Minibinder design against a bacterial 4-oxalocrotonate tautomerase domain-containing protein

A leucine on a helical stretch of the target, surrounded by acidic, basic and amide side chains, is the landmark of this site. The target is a bacterial 4-oxalocrotonate tautomerase domain-containing protein, and the binder is a 69-residue helical minibinder. All structures and binding effects described here come from modelling, and none is an experimental result.

Target sequence: MPIVDIECVQREGESLPEGLARTLADALGEVLGSEPGRLWVRLRELPEAHYAENLSAAPRPVFVKILFGEPPTGDLLRLQMRQVCEAVARACRCPVDRVHVLVEPAASGRIAFGGELR

Starting binder: SERSKAKLRELLKNPQWAQQIVRFVRIARRDEEDPDASIRDLARELGVGDLTAAEFEQVVADHQARQAQ

Co-folded model of the target and the binder:
Amino acid sequence: MPIVDIECVQREGESLPEGLARTLADALGEVLGSEPGRLWVRLRELPEAHYAENLSAAPRPVFVKILFGEPPTGDLLRLQMRQVCEAVARACRCPVDRVHVLVEPAASGRIAFGGELR
Amino acid sequence: SERSKAKLRELLKNPQWAQQIVRFVRIARRDEEDPDASIRDLARELGVGDLTAAEFEQVVADHQARQAQ
Repeated sequence: MPIVDIECVQREGESLPEGLARTLADALGEVLGSEPGRLWVRLRELPEAHYAENLSAAPRPVFVKILFGEPPTGDLLRLQMRQVCEAVARACRCPVDRVHVLVEPAASGRIAFGGELR
Repeated sequence: SERSKAKLRELLKNPQWAQQIVRFVRIARRDEEDPDASIRDLARELGVGDLTAAEFEQVVADHQARQAQ
């Protein structure tokens, strides 16, 4: 575990590369040290018409939400978030400063796998 | 400096830090156009920015060699 939701803002008529979700899952699994099959990526497009920033026309971003069972703390989390941003930026071919990551509250005690609450 | 090398060695005693730093170096060397720059940036963020990329990696490699014994 982690579960990773990734949302890429796309212009009309543009498609995400084939296999991008697999590329992201493998790259993030390596960054976070996840066992095979223990990191999940859900990849979604957000149409450009449905995305805006107040008073800004900056490059289109990539939004990432990461649900850990228990996230690391302190400077270790900072290092992981740097590496996550770099991996996502590389895979999505966007500037690293346009990758925005939210770490969700720890999932321990609030998530069920195959009907088993963890 | 020897102070910075000692600081990095102390950080590597934490297994979670060691694993993450080792992964960072491996991934940077494999995937970056300028791995030395990436490693220097990491060193700076960890408060050991006076180390060259080669010095940083040598400390990491020495740690890995000790763990393998």

The leucine is target Leu79, which the starting binder meets with Trp17, Gln20, Phe24 and Leu42. Binder helix 2 makes most of the contacts, running from target Asp75 and Leu76 past Glu30 and Val31 to Arg90, while helix 3 reaches target Arg82. Every mutation is in the binder, and each variant is compared with the baseline, the best design up to that point.

Variant 1. Arg30Asn is computed to be unfavorable. Binder Arg30, on helix 2, forms a salt bridge with target Glu30. Asparagine is polar but shorter and uncharged, so it cannot replace that bridge, and the model no longer places the binder reliably.

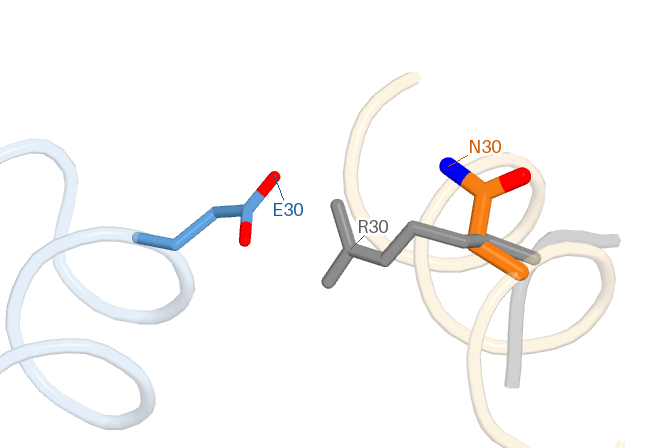
Arg30Asn beside target Glu30, with the old side chain in gray, the new one in orange and target residues in blue. These views use one predicted model apiece and draw its polar contacts as dashes; the text follows the consensus of the predictions, so the two can differ.

Variant 2. With Arg23Trp, predicted binding is weaker. Binder Arg23, also on helix 2, lies against target Gly33 in a loop. The tryptophan variant has no dependable binding mode, perhaps because a rigid double ring cannot follow the target backbone as a flexible arginine can.

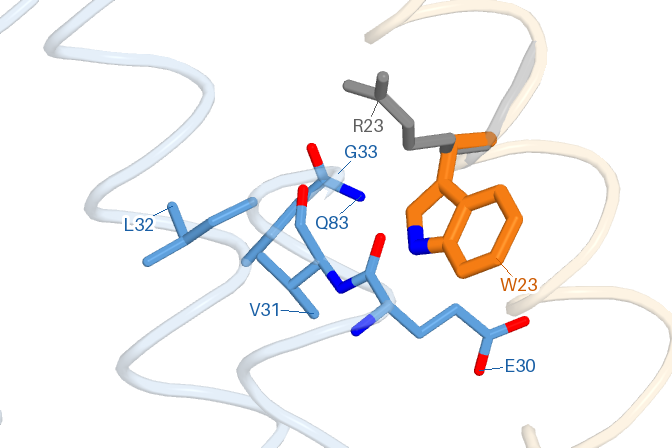
Arg23Trp laid onto the earlier design's pose, near target Glu30, Val31, Leu32, Gly33 and Gln83.

Variant 3. The calculation disfavors Arg30Leu. Leucine suits a helix but offers no charge to target Glu30, and the modelled complex becomes uncertain. Since a polar and a nonpolar replacement fare alike, the lost salt bridge is the likely cause.

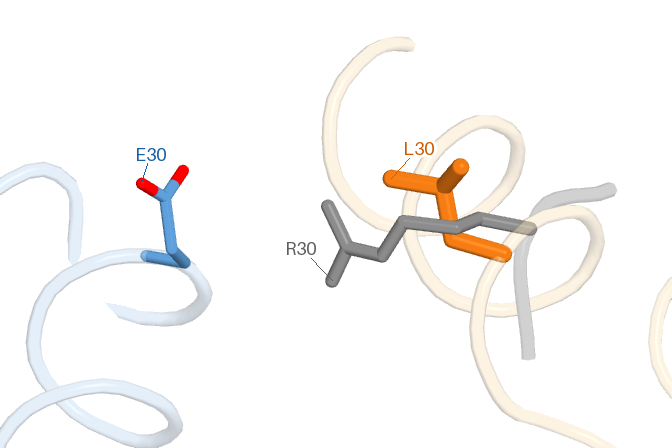
Arg30Leu next to target Glu30.

Variant 4. Gln20Ser is predicted to be tolerated, with no clear change. Binder Gln20, on helix 2, hydrogen-bonds to the target's Val31 backbone and to Gln80 and Gln83, and rests against Leu76 and Leu79. The shorter serine only grazes this surface. The contacts do not explain why so much can be lost at so little cost, and the baseline keeps glutamine.

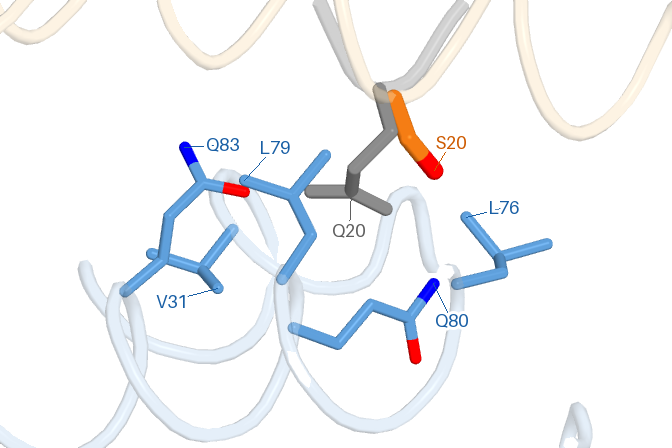
Gln20Ser among target Val31, Leu76, Leu79, Gln80 and Gln83.

Variant 5. Arg30Gly is predicted to be damaging. The salt bridge to target Glu30 again disappears, and the binder's placement is unresolved. Glycine may also loosen helix 2, but what the replacements here share is the absence of a long, positive side chain.

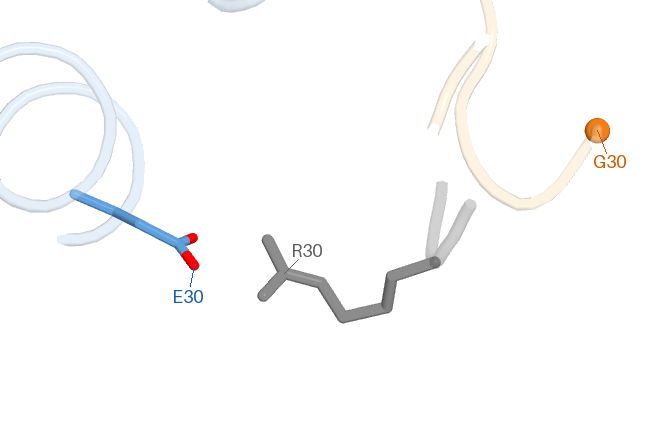
Arg30Gly laid onto the earlier design's pose, with target Glu30.

Variant 6. Gln16Ala leaves predicted binding about the same. Binder Gln16, early in helix 2, leans on target Leu76, which alanine hardly reaches. Elsewhere, binder Asp31 gains a salt bridge with target Arg90. The Leu76 contact at this position appears dispensable, but the mutation is not carried forward.

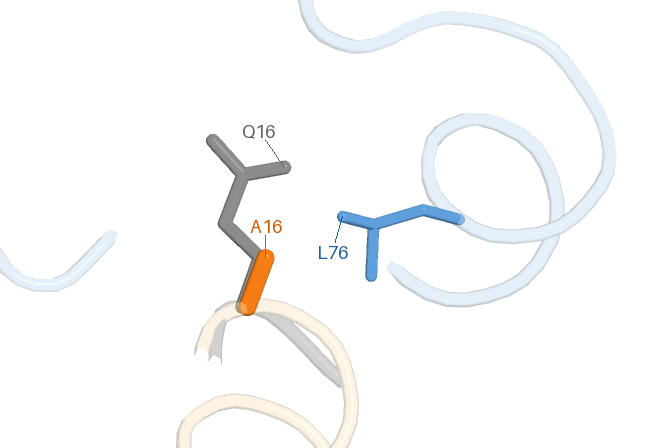
Gln16Ala beside target Leu76.

Variant 7. Ile27Tyr is disfavored by the calculation. Binder Ile27, on helix 2, fits against target Glu30 and Val31, a natural setting for a compact nonpolar side chain. With tyrosine the model finds no convincing arrangement, which suggests that the ring is too large or too polar for the space.

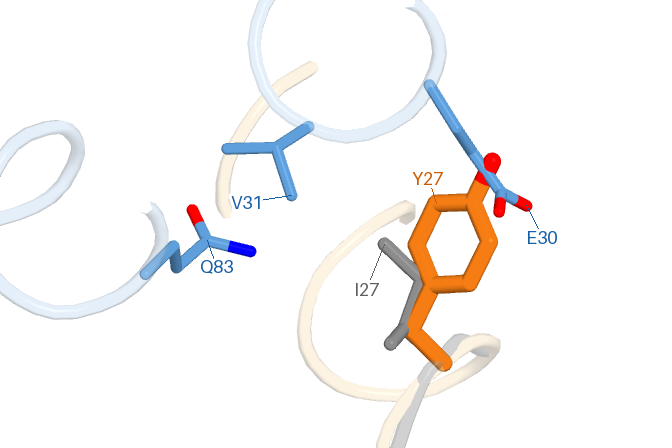
Ile27Tyr laid onto the earlier design's pose, near target Glu30, Val31 and Gln83.

Variant 8. Glu32Gln is computed to be favorable. Binder Glu32, in the loop after helix 2, holds a negative charge close to target Glu86. Glutamine has nearly the same shape without the charge and only brushes target Glu86 and Arg90, so the gain probably comes from relieving repulsion. This variant becomes the baseline.

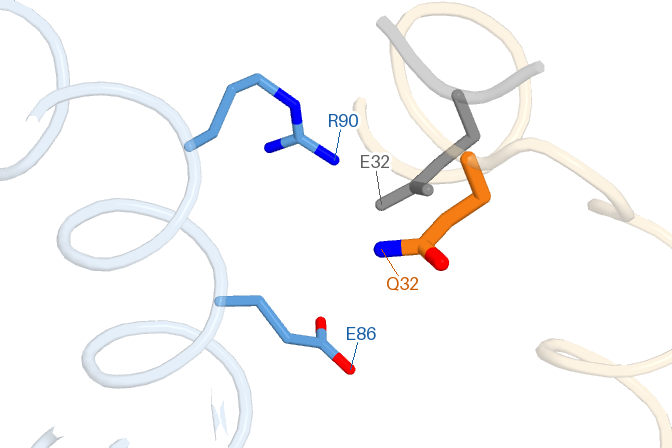
Glu32Gln near target Glu86 and Arg90.

Variant 9. Trp17Leu, Phe24Ser and Glu45Val together give stronger predicted binding. On binder helix 2, Leu17 keeps the tryptophan's contacts with target Asp75 and Leu76, while Ser24 retains target Gln83 but gives up Leu79 and Arg82. On helix 3, Val45 trades a salt bridge with target Arg82 for packing against Arg78 and Arg82, whose long stems can suit a nonpolar partner.

Binder Arg23 also gains a hydrogen bond to the target's Glu30 backbone, binder Gln20 loses its bond to target Gln83, and binder Asp41 comes near the like charge of target Glu86. Smaller side chains may let the helices seat better, though this variant cannot assign credit to any one mutation. All three enter the baseline.

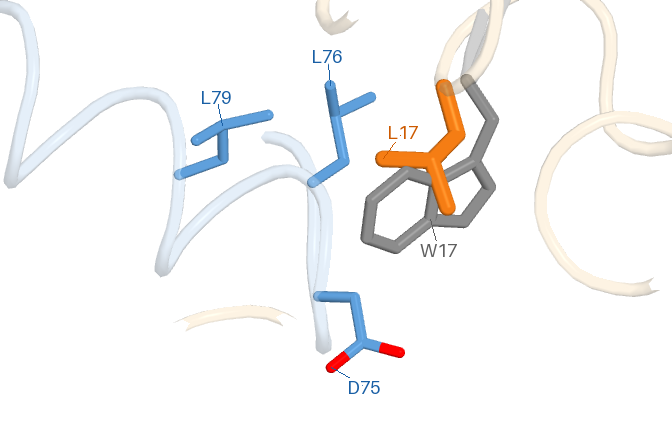
Trp17Leu with target Asp75, Leu76 and Leu79.

Variant 10. Predicted binding is much weaker with Ile27Lys. The lysine forms a salt bridge with target Glu30 but loses contact with Val31, and binder Arg26 gives up its own bridge to Glu30. New hydrogen bonds from binder Gln20 and Ser24 to target Gln83 do not compensate. Taken with the tyrosine result, this suggests that the position needs a compact nonpolar group against target Val31.

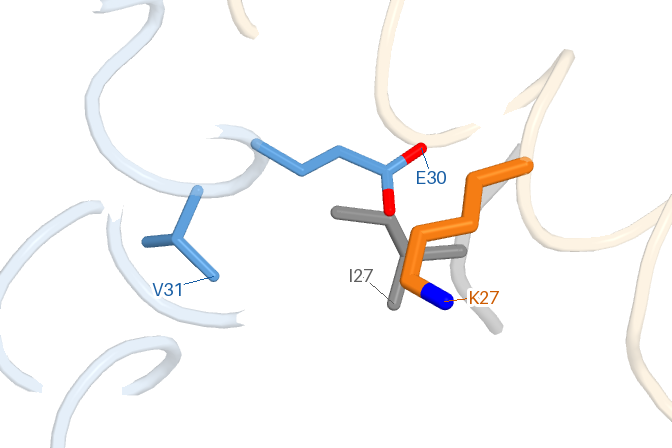
Ile27Lys beside target Glu30 and Val31.

Variant 11. The combination of Gln20Met, Asp31Glu and Asp41Val is computed to be strongly unfavorable. In the baseline, binder Gln20 hydrogen-bonds to target Val31 and Gln80, binder Asp31 makes a backbone hydrogen bond to target Arg90, and binder Asp41 on helix 3 pairs with target Arg82. Methionine and valine cannot supply those polar side-chain interactions, and glutamate lengthens position 31. No reliable complex emerges, and the cause cannot be narrowed to one mutation.

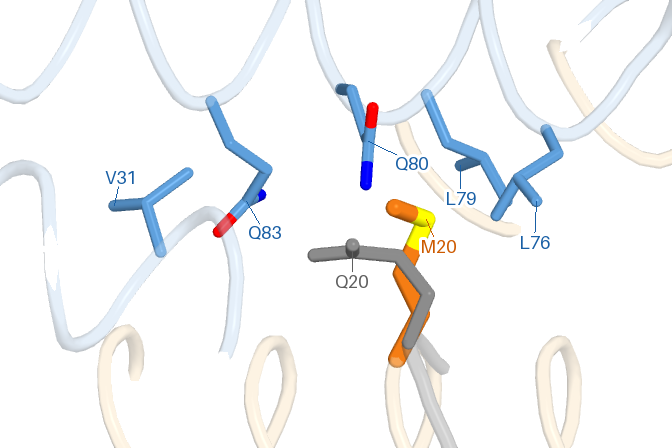
Gln20Met among target Val31, Leu76, Leu79, Gln80 and Gln83.

Variant 12. Gln20Val is predicted to be highly damaging, and it leaves the binder's position in doubt. Valine cannot reproduce the hydrogen bonds to the target's Val31 backbone and Gln80. Because serine was tolerated, albeit in an earlier baseline, lost bonds are probably only part of the reason. A branched, nonpolar side chain may sit poorly among these polar groups.

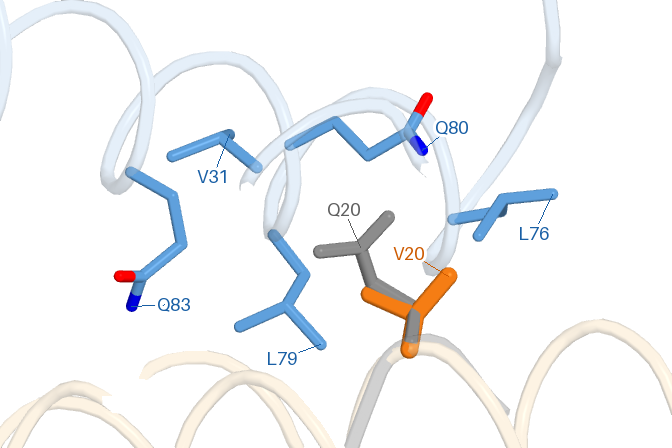
Gln20Val facing target Val31, Leu76, Leu79, Gln80 and Gln83.

Variant 13. Gln16Glu is computed to be neutral. In this baseline binder Gln16 only skims target Leu76, and glutamate does the same. As with alanine, the result points to a peripheral position, and glutamine stays.

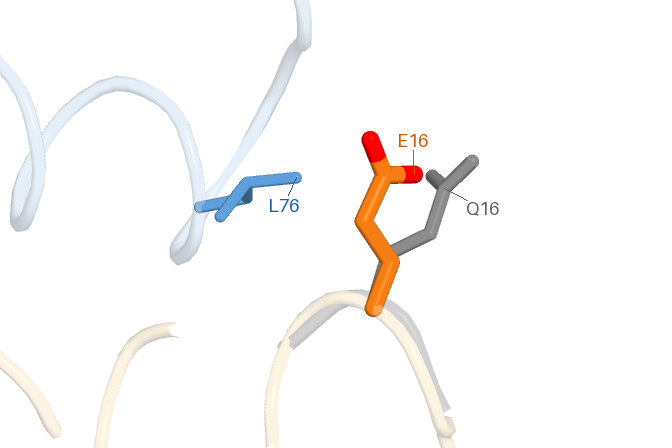
Gln16Glu next to target Leu76.

Variant 14. Phe56Tyr is strongly favored by the calculation. Binder position 56 is on helix 4, and neither residue makes a lasting contact with the target. Yet binder Gln20 regains its hydrogen bond to target Gln83, binder Ile21 meets target Leu79, and binder Arg23 shifts from target Gly33 to Val31. The added hydroxyl presumably acts through the binder's own fold, although the contacts do not show how. This variant is the new baseline.

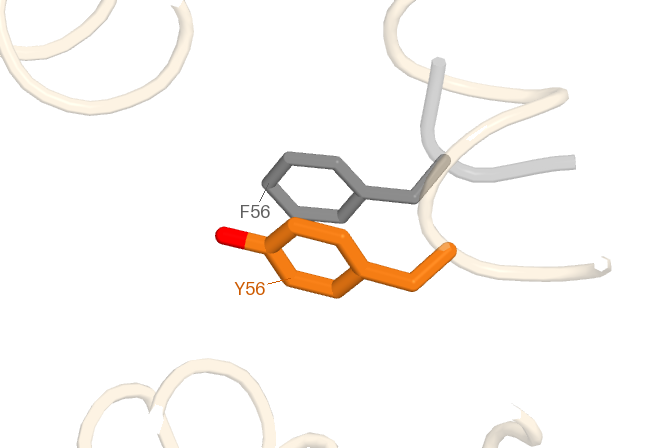
Phe56Tyr, with no target residue close enough to be drawn.

Variant 15. Arg26Glu makes no clear difference to predicted binding. Binder Arg26, on helix 2, forms a salt bridge with target Glu30, whereas the glutamate has no steady partner on the target. This bridge seems expendable, possibly because binder Arg30 is available to the same acid. The baseline retains Arg26.

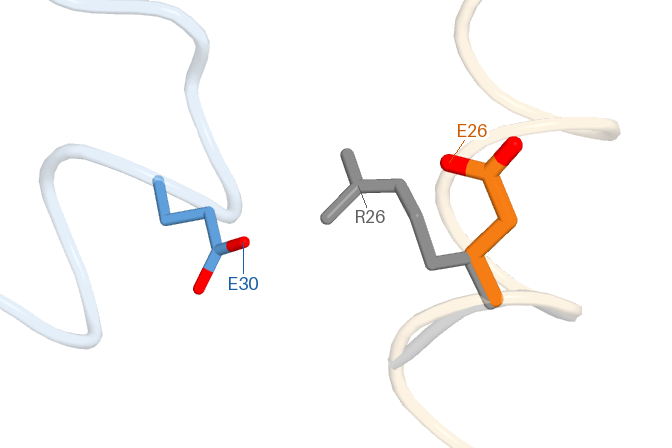
Arg26Glu near target Glu30.

Variant 16. Ser24Phe, which restores the starting residue, is computed to be very unfavorable. The ring adds contact with target Arg82 to that with Gln83. However, binder Gln20 loses its hydrogen bonds to target Gln80 and Gln83, and binder Ser38 loses its bond to target Glu86. In this baseline, a bulky residue at position 24 appears to push neighboring polar groups away from their partners.

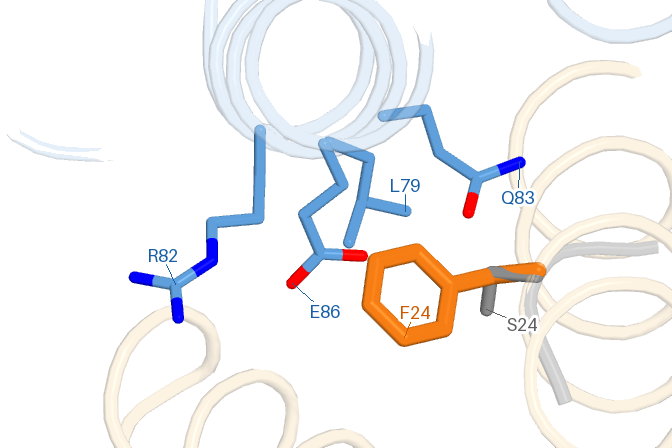
Ser24Phe with target Leu79, Arg82, Gln83 and Glu86.

Variant 17. The calculation strongly disfavors Ile21Lys. Binder Ile21, on helix 2, makes a hydrophobic contact with target Leu79, and with lysine the model cannot settle on a binding mode. Burying a charge against leucine is a plausible cause, as is disturbing the binder's own packing.

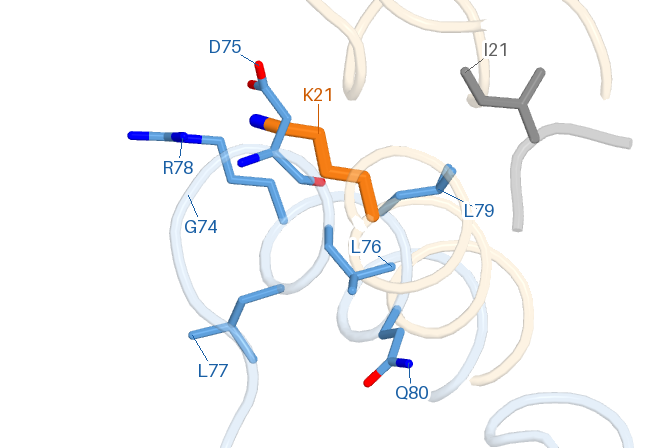
Ile21Lys laid onto the earlier design's pose, beside the target stretch from Gly74 to Gln80, including Leu79.

Variant 18. With Leu17Trp, Asp31Asn and Val45Ile combined, predicted binding is far weaker. Binder Trp17 still touches target Asp75 and Leu76, Asn31 stays against target Arg90 but lacks the backbone hydrogen bond, and Ile45 adds target Leu79 to Arg78 and Arg82. Binder Ile21 loses Leu79, and the hydrogen bonds from binder Gln20 and Arg23 to target Gln83 and Val31, respectively, disappear. The larger side chains may shift the binder out of register, but no single mutation can be blamed.

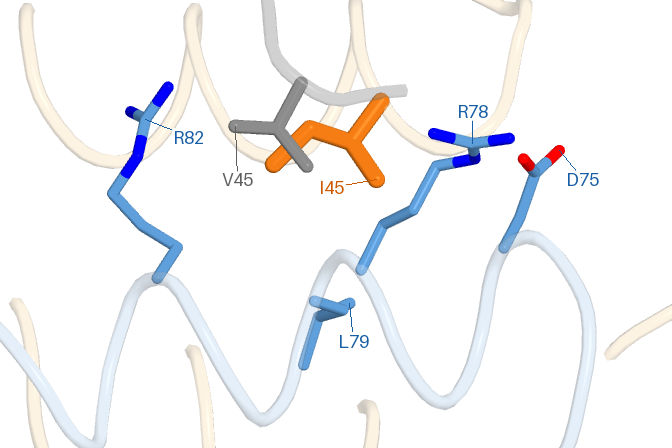
Val45Ile with target Asp75, Arg78, Leu79 and Arg82.

Variant 19. Ile21Leu is predicted to be damaging, though less so than lysine. Binder Leu21 still rests against target Leu79, so the contacts do not explain the loss. Both replacements lack isoleucine's branch next to the backbone, suggesting that shape matters here as well as hydrophobicity.

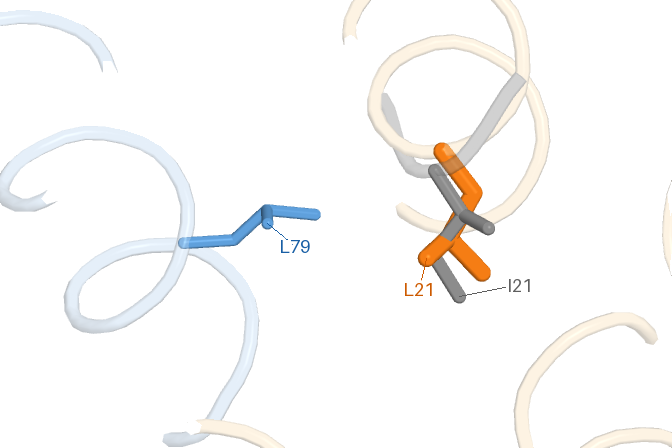
Ile21Leu against target Leu79.

The best design overall is variant 14, which carries Trp17Leu, Phe24Ser, Glu32Gln, Glu45Val and Phe56Tyr. It is strongly favored over the starting binder by the calculation, and its interface is modelled with confidence.

Final binder: SERSKAKLRELLKNPQLAQQIVRSVRIARRDQEDPDASIRDLARVLGVGDLTAAEYEQVVADHQARQAQ

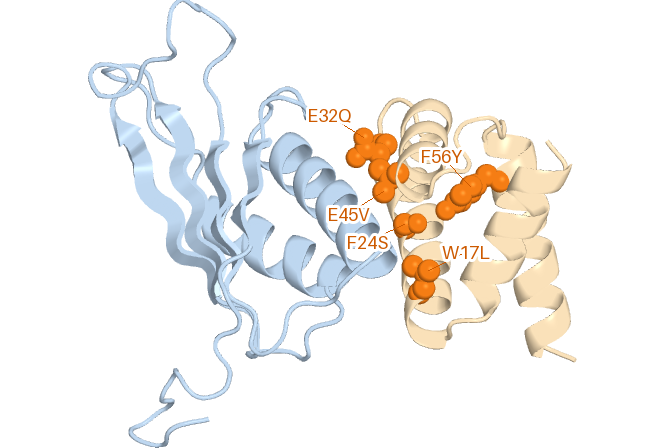
The whole final complex, with the target in pale blue, the binder in pale orange and the side chains that differ from the start as orange spheres.

The predictions favor a binder that covers target Leu76 and Leu79 with aliphatic side chains and pairs up the polar groups around them. Isoleucine is preferred at binder position 21, against target Leu79, and at 27, against target Val31. Binder Leu17, Leu42, Val45 and Leu46 complete the nonpolar surface, although none is tested alone. Position 20 suits a polar residue, with glutamine reaching target Val31, Gln80 and Gln83, and a small residue at 24 seems to leave room for those bonds. The model also favors binder Arg30 opposite target Glu30, a flexible arginine at 23, a neutral residue at 32 and tyrosine at 56, away from the interface. Binder positions 16 and 26 appear forgiving.

The calculations argue against aromatic bulk at binder positions 23, 24 and 27, lysine at 21 or 27, valine at 20, loss of the positive charge at 30, and an acid at 32 facing target Glu86.